The chemical problem at this site is to cover exposed hydrophobic side chains while accommodating the charged and polar groups around them. The target, a toxin (possibly just one domain of it), presents leucines and isoleucines on a mostly helical surface, with lysine, arginine and acidic residues nearby and a short strand alongside.

Target sequence: MVQCKFTNSAKRDLEDITDYTLKHWGRQQTIKYLDEIHNKAMALSLNPNIGTLRNDIYPTLLSFPTKKHILYYLKQEYGIIIVRVLHKHMYYKLHNFPNLNNLK

The binder is an 86-residue miniprotein that meets this surface mainly through helices 1 and 4.

Starting sequence: MSEDEQELAIALLRLFLITLPDADLDEKEKAALRAQANRMIKKAENGELTVEELAGFVQALKDAGEEPMSKMMKHILDSVIEDMNQ

Here is the predicted structure of the unmutated complex.
């Protein structure tokens, strides 16, 4: 079975996104955006190669945009692991990511 | 709970379900949380999910050590409670 996993850092990103969108965009826009994130995470688990390679940050790291964020992920035997969900239009370096070695 | 609140709960529960495989829990605990989330989604689809059921799930996630997911679900609970006071 194909799986999509999230690191604890990515889970905290999702919590922050939910809080922000509820406070600033309201319930209907939050529903739409959470559905987008869910649907894109599932699509990436089925077809991981549609993302953009980010070897500049970490070898084999992939990225894929949502409306306001970028899903950063690695391919795994079971599917993918999403390592961060970070706001667009900002510069990120390896220290902005959890330890990417030995993720399961 | 209003129709918007039921739909928001569905969105968050579906997102929680895709994060569950990575939880630091044994398979029995994951299965129990999955079953509870699925029951809640079904109730929400029928407009029947309650504030008490949301609060119970927030606590269940907290008890399981799934702190980011517990806090994520708590944001909807707080929003629902605030709306009830208006």
């Amino acid at each position: 079975m194909v799986q999509c996993k999230f690191t604890n850092s990515a889970k905290r990103d999702l919590e922050d996104i939910t809080d922000y969108t509820l406070k600033h965009w309201g319930r209907q826009q939050t529903i739409k955006y959470l559905d987008e994130i869910h649907n894109k995470a599932m699509a990436l688990s089925l077809n991981p190669n549609i993302g953009t390679l980010r070897n500049d940050i970490y070898p084999t790291l992939l990225s894929f945009p949502t409306k306001k964020h970028i899903l950063y992920y690695l391919k795994q035997e079971y599917g993918i692991i999403i390592v961060r969900v970070l706001h667009k239009h900002m510069y990120y370096k390896l220290h902005n990511f959890p330890n990417l070695n030995n993720l399961k | 709970m209003s129709e918007d609140e039921q739909e928001l709960a569905i969105a968050l529960l579906r997102l929680f379900l895709i994060t569950l495989p990575d939880a630091d829990l044994d398979e029995k605990e994951k299965a129990a949380l999955r079953a509870q989330a699925n029951r809640m989604i079904k109730k929400a689809e029928n407009g029947e999910l309650t504030v008490e059921e949301l609060a119970g799930f927030v606590q269940a996630l907290k008890d399981a050590g799934e702190e980011p997911m517990s806090k994520m679900m708590k944001h909807i609970l707080d929003s629902v409670i605030e709306d009830m006071n208006q």

All structures and binding effects here are computed, and it would take experiments to confirm them. Each candidate is made from and compared with the parent sequence, meaning the best design so far. Substitutions always refer to the binder.

## Candidate 1: Ala9Ile/Asp26Ser

The predicted outcome of Ala9Ile/Asp26Ser is a large loss of binding. Neither Ala9 in helix 1 nor Asp26 in a loop makes steady contact with the target, yet the variant has no reliable bound structure. The contacts don't explain this, and the two substitutions can't be separated.

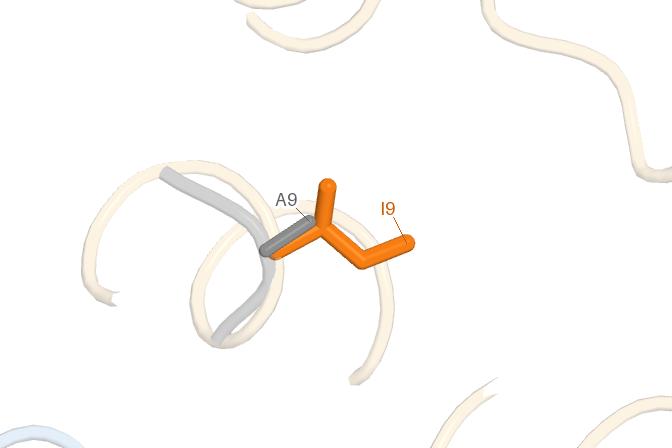
Ala9Ile, with the old side chain gray and the new one orange; target residues, blue in close-ups, are too distant to appear here. The close-ups each come from a single predicted structure, whose polar contacts are dashed; the text follows the consensus of the predictions, so the two can differ.

## Candidate 2: Arg14Thr

Judged against the parent sequence, the Arg14Thr variant's modelled hold is far looser. Arg14, in helix 1, rests against the target's His38, whereas the threonine variant can't be placed with confidence. Threonine is beta-branched and a poor helix former, so it may disturb the helix itself.

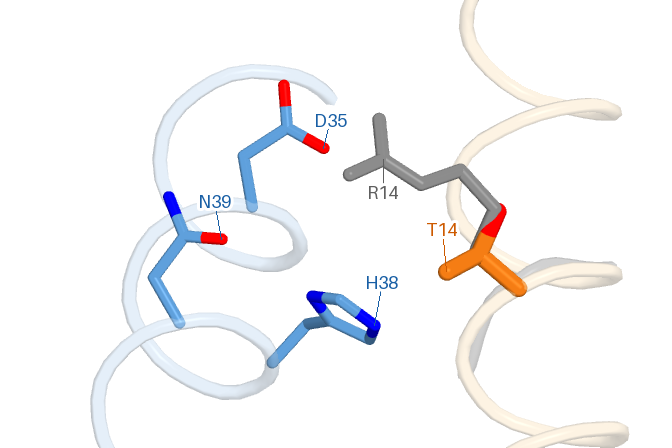
Arg14Thr, overlaid on the parent's pose, with target Asp35, His38 and Asn39.

## Candidate 3: Leu15Phe/Asp22Met

The Leu15Phe/Asp22Met variant is predicted to bind less favorably than the parent sequence. In helix 1, Phe15 keeps leucine's contacts with target Leu34 and His38 and adds Phe6, Leu14 and Ile37. Met22 stays against target Lys5 and also reaches target Ile81, while the binder's Leu12 loses target Thr18. The extra bulk may shift how the helix sits, though either substitution could be responsible. Touching more of the target doesn't guarantee a better fit.

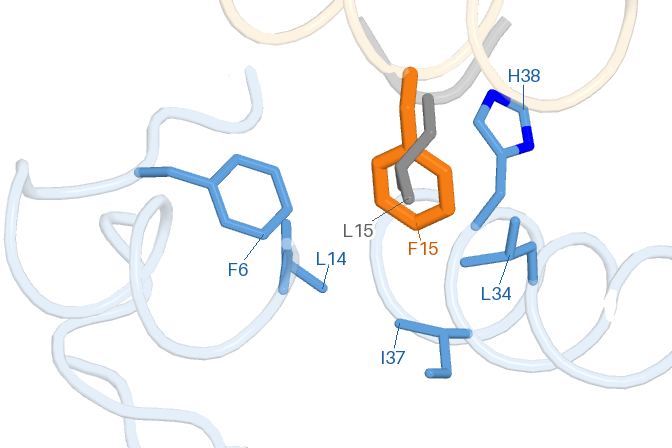
Leu15Phe among target Phe6, Leu14, Leu34, Ile37 and His38.

## Candidate 4: Asp4Glu/Ile18Leu

Asp4Glu/Ile18Leu versus the parent sequence: the predicted advantage goes to the variant. Early in helix 1, Glu4 keeps the contact with target Arg27 and the hydrogen bond to Gln28, and now also packs against Gln28. Farther along, Leu18 retains target Phe6, His38 and Met42 and adds Cys4. Glutamate's longer reach and leucine's different branching may both help, and both suit a helix better than what they replace. The pair is carried forward.

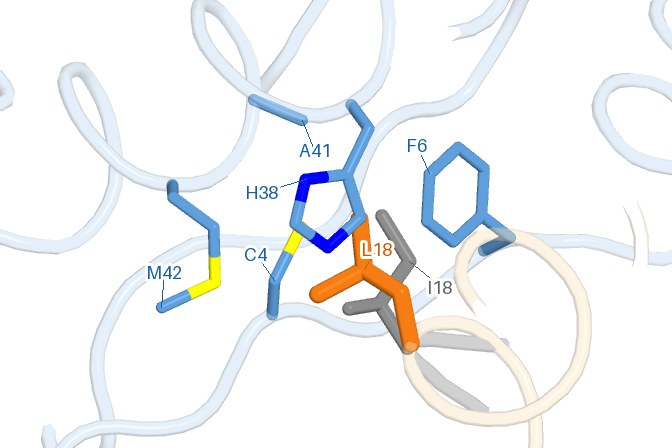
Ile18Leu with target Cys4, Phe6, His38, Ala41 and Met42.

## Candidate 5: Glu4Trp/Met72Leu

The computed result of Glu4Trp/Met72Leu is a severe loss of binding. In the parent, Glu4 engages target Arg27 and Gln28, and Met72 in helix 4 lies across target Leu14, Glu15 and Thr18. The variant yields no trustworthy complex. Branched leucine might fit poorly where flexible methionine lies, but this pair alone can't assign blame.

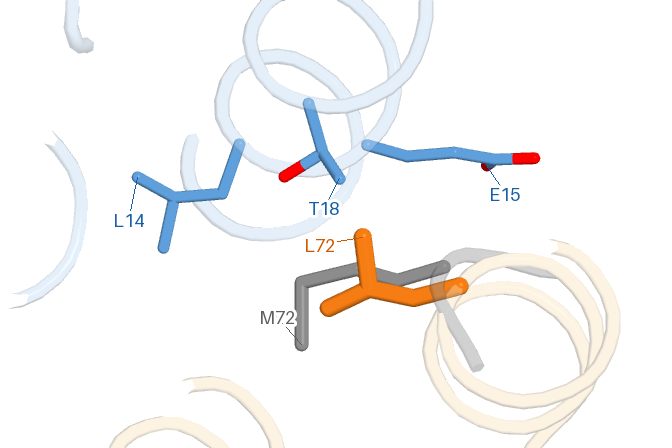
Met72Leu with target Leu14, Glu15 and Thr18.

## Candidate 6: Leu12Gly

Compared with the parent sequence, Leu12Gly is expected to hold the target more firmly. Leu12 in helix 1 contacts target Thr18 and Leu34, while glycine only grazes Leu34. Elsewhere, Glu4 gains a salt bridge to target Arg27, Glu7 meets target Ile31 and His75 packs against target Glu15, although Leu18 loses target Cys4 and Met72 loses target Leu14.

Glycine usually destabilizes a helix, so the likely inference is that removing bulk lets the binder settle well enough to repay that cost. Gly12 joins the parent sequence.

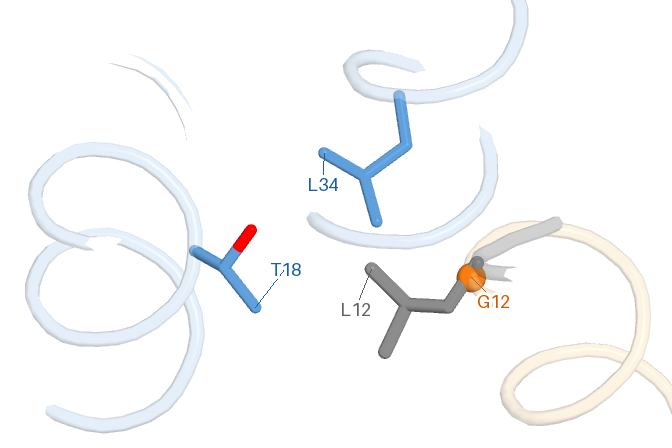
Leu12Gly opposite target Thr18 and Leu34.

## Candidate 7: Ser79Ala

In the modelled complex, Ser79Ala binds about as favorably as the parent sequence. Alanine keeps this helix 4 position against target Leu22 but gives up serine's hydrogen bonds to Arg27. Those bonds may be worth little, or alanine's helix preference may compensate. As with any tie, the parent stays unchanged.

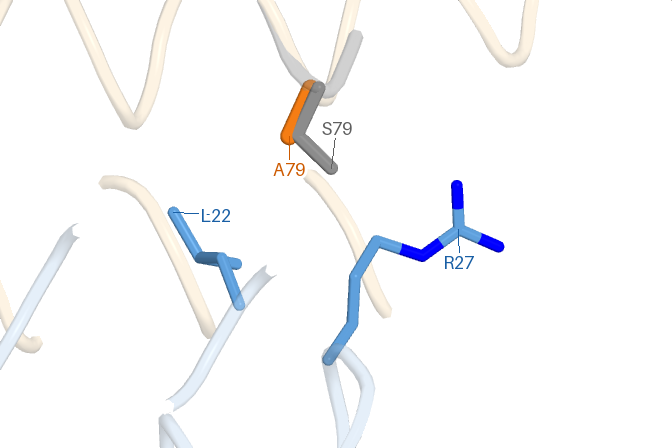
Ser79Ala beside target Leu22 and Arg27.

## Candidate 8: Pro68Ala

Pro68Ala against the parent sequence is a tie in predicted binding. Either residue, early in helix 4, contacts target Lys11 and Arg12, so the proline ring seems dispensable. The binder's Leu15 picks up target Leu34 without evident benefit.

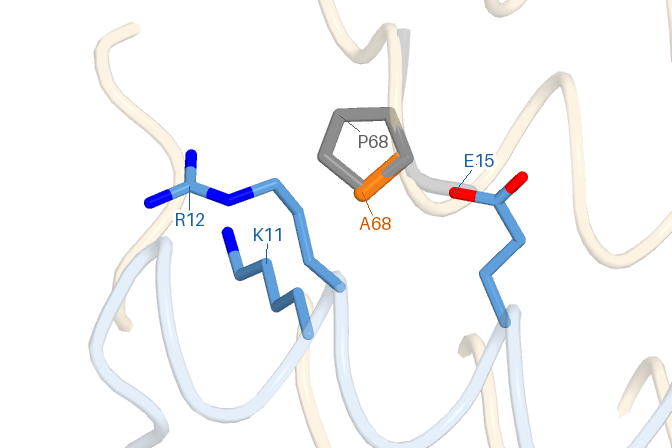
Pro68Ala with target Lys11, Arg12 and Glu15.

## Candidate 9: Ala11Asn/Asp83Gln

The outcome of Ala11Asn/Asp83Gln is a steep drop in predicted binding. Ala11 in helix 1 sits against target Ile31 and Leu34, and Asp83 in helix 4 forms a salt bridge with target Arg27. The variant's placement is uncertain. Pushing a polar amide against hydrocarbon could be costly, as could neutralizing the acid.

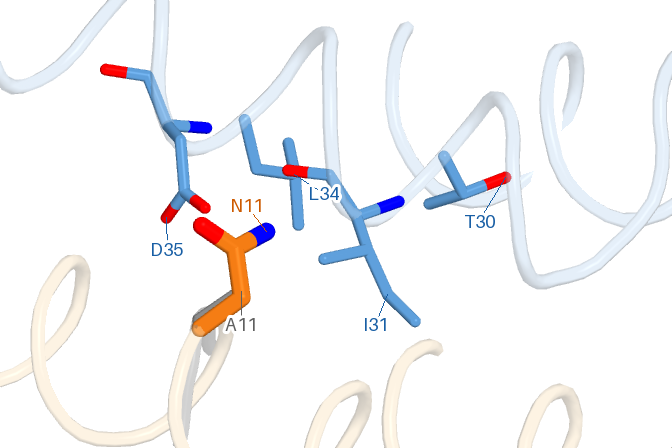
Ala11Asn, overlaid on the parent's pose, with target Thr30, Ile31, Leu34 and Asp35.

## Candidate 10: Asp22Ser

Judged against the parent sequence, the Asp22Ser variant's computed hold is firmer. At the end of helix 1, aspartate contacts only target Lys5. Serine keeps that contact, touches target Phe6 and hydrogen bonds to its backbone, while Leu18 regains target Cys4. A small hydroxyl probably suits this strand because it can approach the backbone without the cost of desolvating a charge. Ser22 is carried forward.

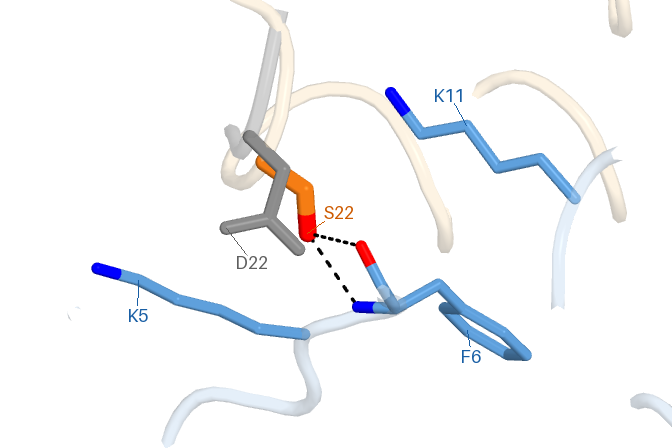
Asp22Ser with target Lys5, Phe6 and Lys11.

## Candidate 11: Ala11Tyr

The Ala11Tyr variant is expected to bind far less favorably than the parent sequence. Alanine's methyl group fits against target Ile31 and Leu34, and with tyrosine no convincing arrangement emerges. Lack of room is the likely cause, which would also fit the earlier asparagine variant.

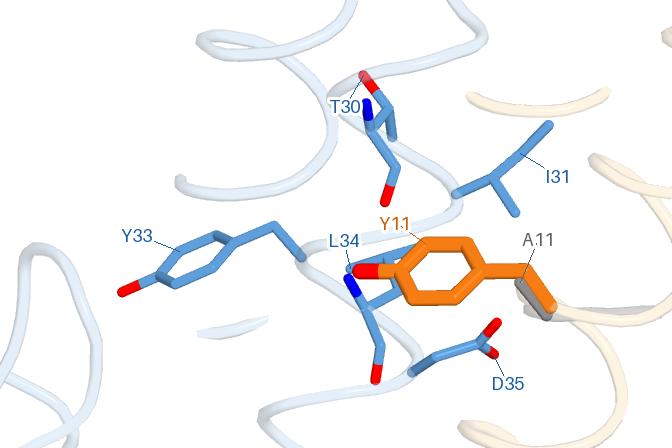
Ala11Tyr, overlaid on the parent's pose, with target Thr30, Ile31, Tyr33, Leu34 and Asp35.

## Candidate 12: Arg14Asn/Lys71His

Arg14Asn/Lys71His versus the parent sequence: predicted binding is about level. Arg14 packs against and hydrogen bonds to target His38, which asparagine merely brushes. In helix 4, His71 keeps lysine's contact with target Glu15 and adds a hydrogen bond, while His75 loses its own bond to that glutamate. Compensation is possible, but this suggests Arg14Thr suffers more from introducing threonine than from losing arginine.

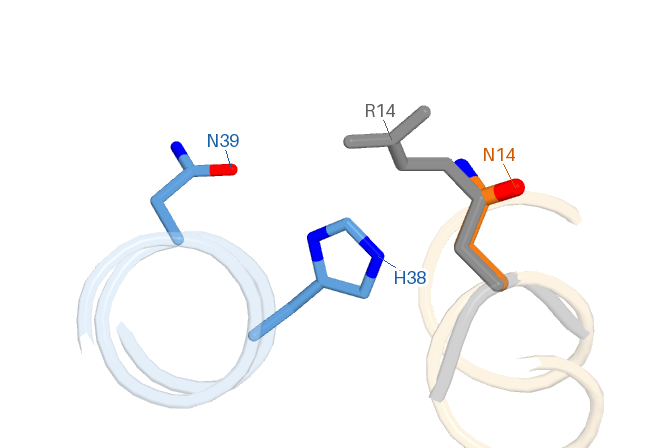
Arg14Asn near target His38 and Asn39.

## Candidate 13: Glu7Asn/Ser79Asp

The expected outcome of Glu7Asn/Ser79Asp is no real change in binding. Asn7 in helix 1 largely withdraws from target Ile31. Asp79 stays against target Leu22 and trades serine's hydrogen bonds to Arg27 for packing and a salt bridge. The effects may cancel, or both may be small.

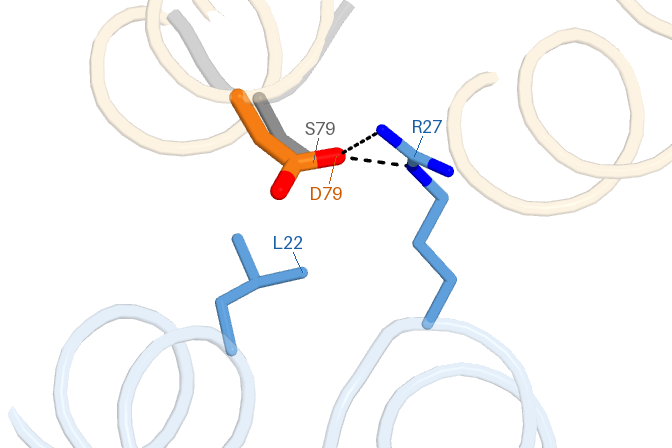
Ser79Asp with target Leu22 and Arg27.

## Candidate 14: Glu4Gln

Next to the parent sequence, the Glu4Gln variant's modelled hold is neither firmer nor looser. Glutamine still lies against target Arg27 but loses the salt bridge and the interactions with Gln28. These polar contacts presumably add little once competition from water is considered.

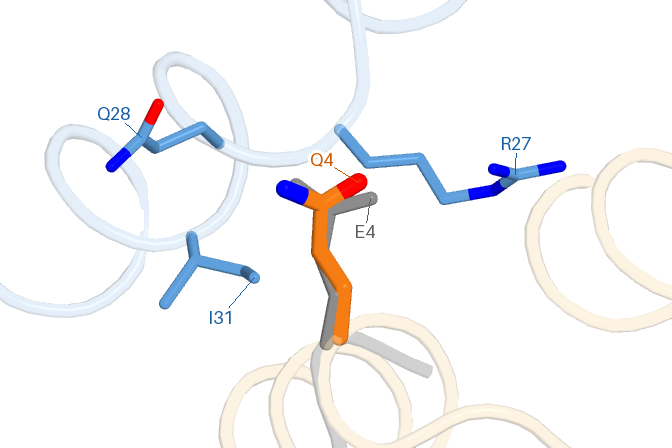
Glu4Gln with target Arg27, Gln28 and Ile31.

## Candidate 15: Leu8Lys

In the computed complex, Leu8Lys binds much less favorably than the parent sequence. Leu8 in helix 1 nestles among target Leu22, Arg27, Thr30 and Ile31, and lysine keeps only Leu22 and Ile31. Glu4 also loses target Gln28, and Glu5 stops packing against target Arg27. A positive charge is probably unwelcome in a hydrophobic spot beside an arginine.

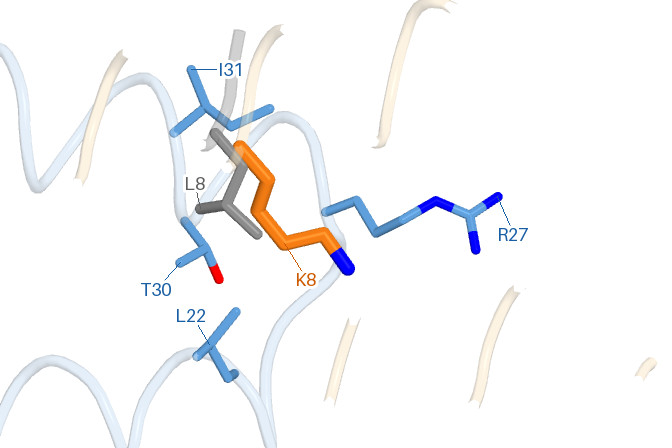
Leu8Lys among target Leu22, Arg27, Thr30 and Ile31.

## Candidate 16: Glu4Trp

Glu4Trp against the parent sequence is a predicted tie. Tryptophan only skims target Arg27 and Ile31, giving up glutamate's salt bridge and hydrogen bond. Target Arg27 also loses its packing with Glu5 and hydrogen bonds with Ser79. This tolerance points to Met72Leu as the likelier problem in candidate 5, although the parent has changed since then.

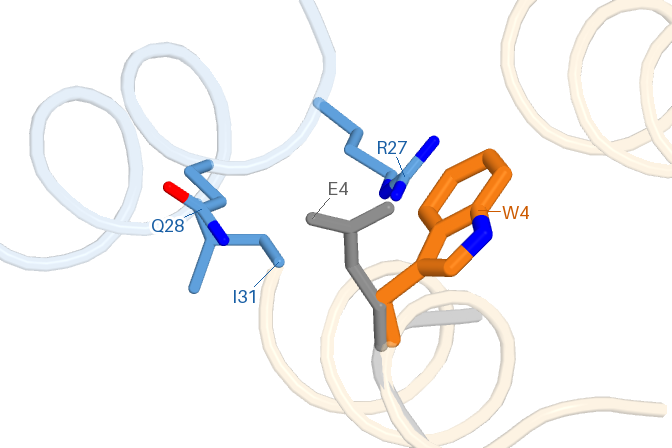
Glu4Trp with target Arg27, Gln28 and Ile31.

## Candidate 17: Pro21Glu

Pro21Glu brings no real change in computed binding. Near the end of helix 1, both side chains make only glancing contact with target Gln3, Cys4 and Lys5, so there is probably little to gain or lose.

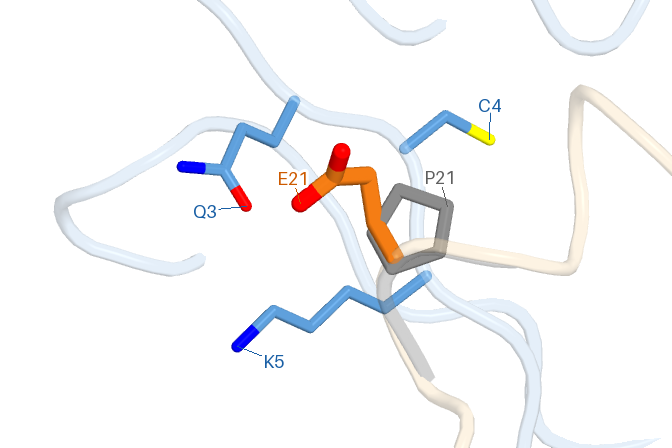
Pro21Glu near target Gln3, Cys4 and Lys5.

## The best design and what this target wants

Candidate 10 is the best overall, carrying Asp4Glu/Leu12Gly/Ile18Leu/Asp22Ser, and its predicted binding is far better than the starting design's.

Final sequence: MSEEEQELAIAGLRLFLLTLPSADLDEKEKAALRAQANRMIKKAENGELTVEELAGFVQALKDAGEEPMSKMMKHILDSVIEDMNQ

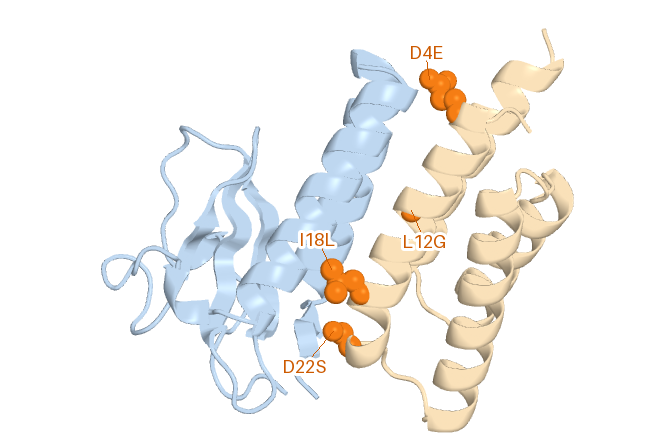
The final complex, with the target pale blue, the binder pale orange and side chains that differ from the start as orange spheres.

The predictions favor a compact hydrophobic face on binder helix 1: leucine at 8 between target Leu22 and Ile31, alanine at 11 against target Ile31 and Leu34, and glycine over leucine at 12. Toward the target's strand, they favor serine at 22 to bond with the Phe6 backbone. Leucine is also the choice at 15 and 18, though that evidence comes from paired substitutions.

On helix 4, the favored design keeps flexible Met72 over target Glu15 and Thr18 and acidic Asp83 beside target Arg27, neither tested alone. Binder positions 4, 21, 68 and 79 tolerate the replacements tried, and 7 and 71 may too.

The predictions argue against a positive charge at 8, bulk at 11 and threonine at 14, and for caution with Ala9 and Asp26 even though they lack steady target contacts. Overall, they favor close fit over simply adding contacts.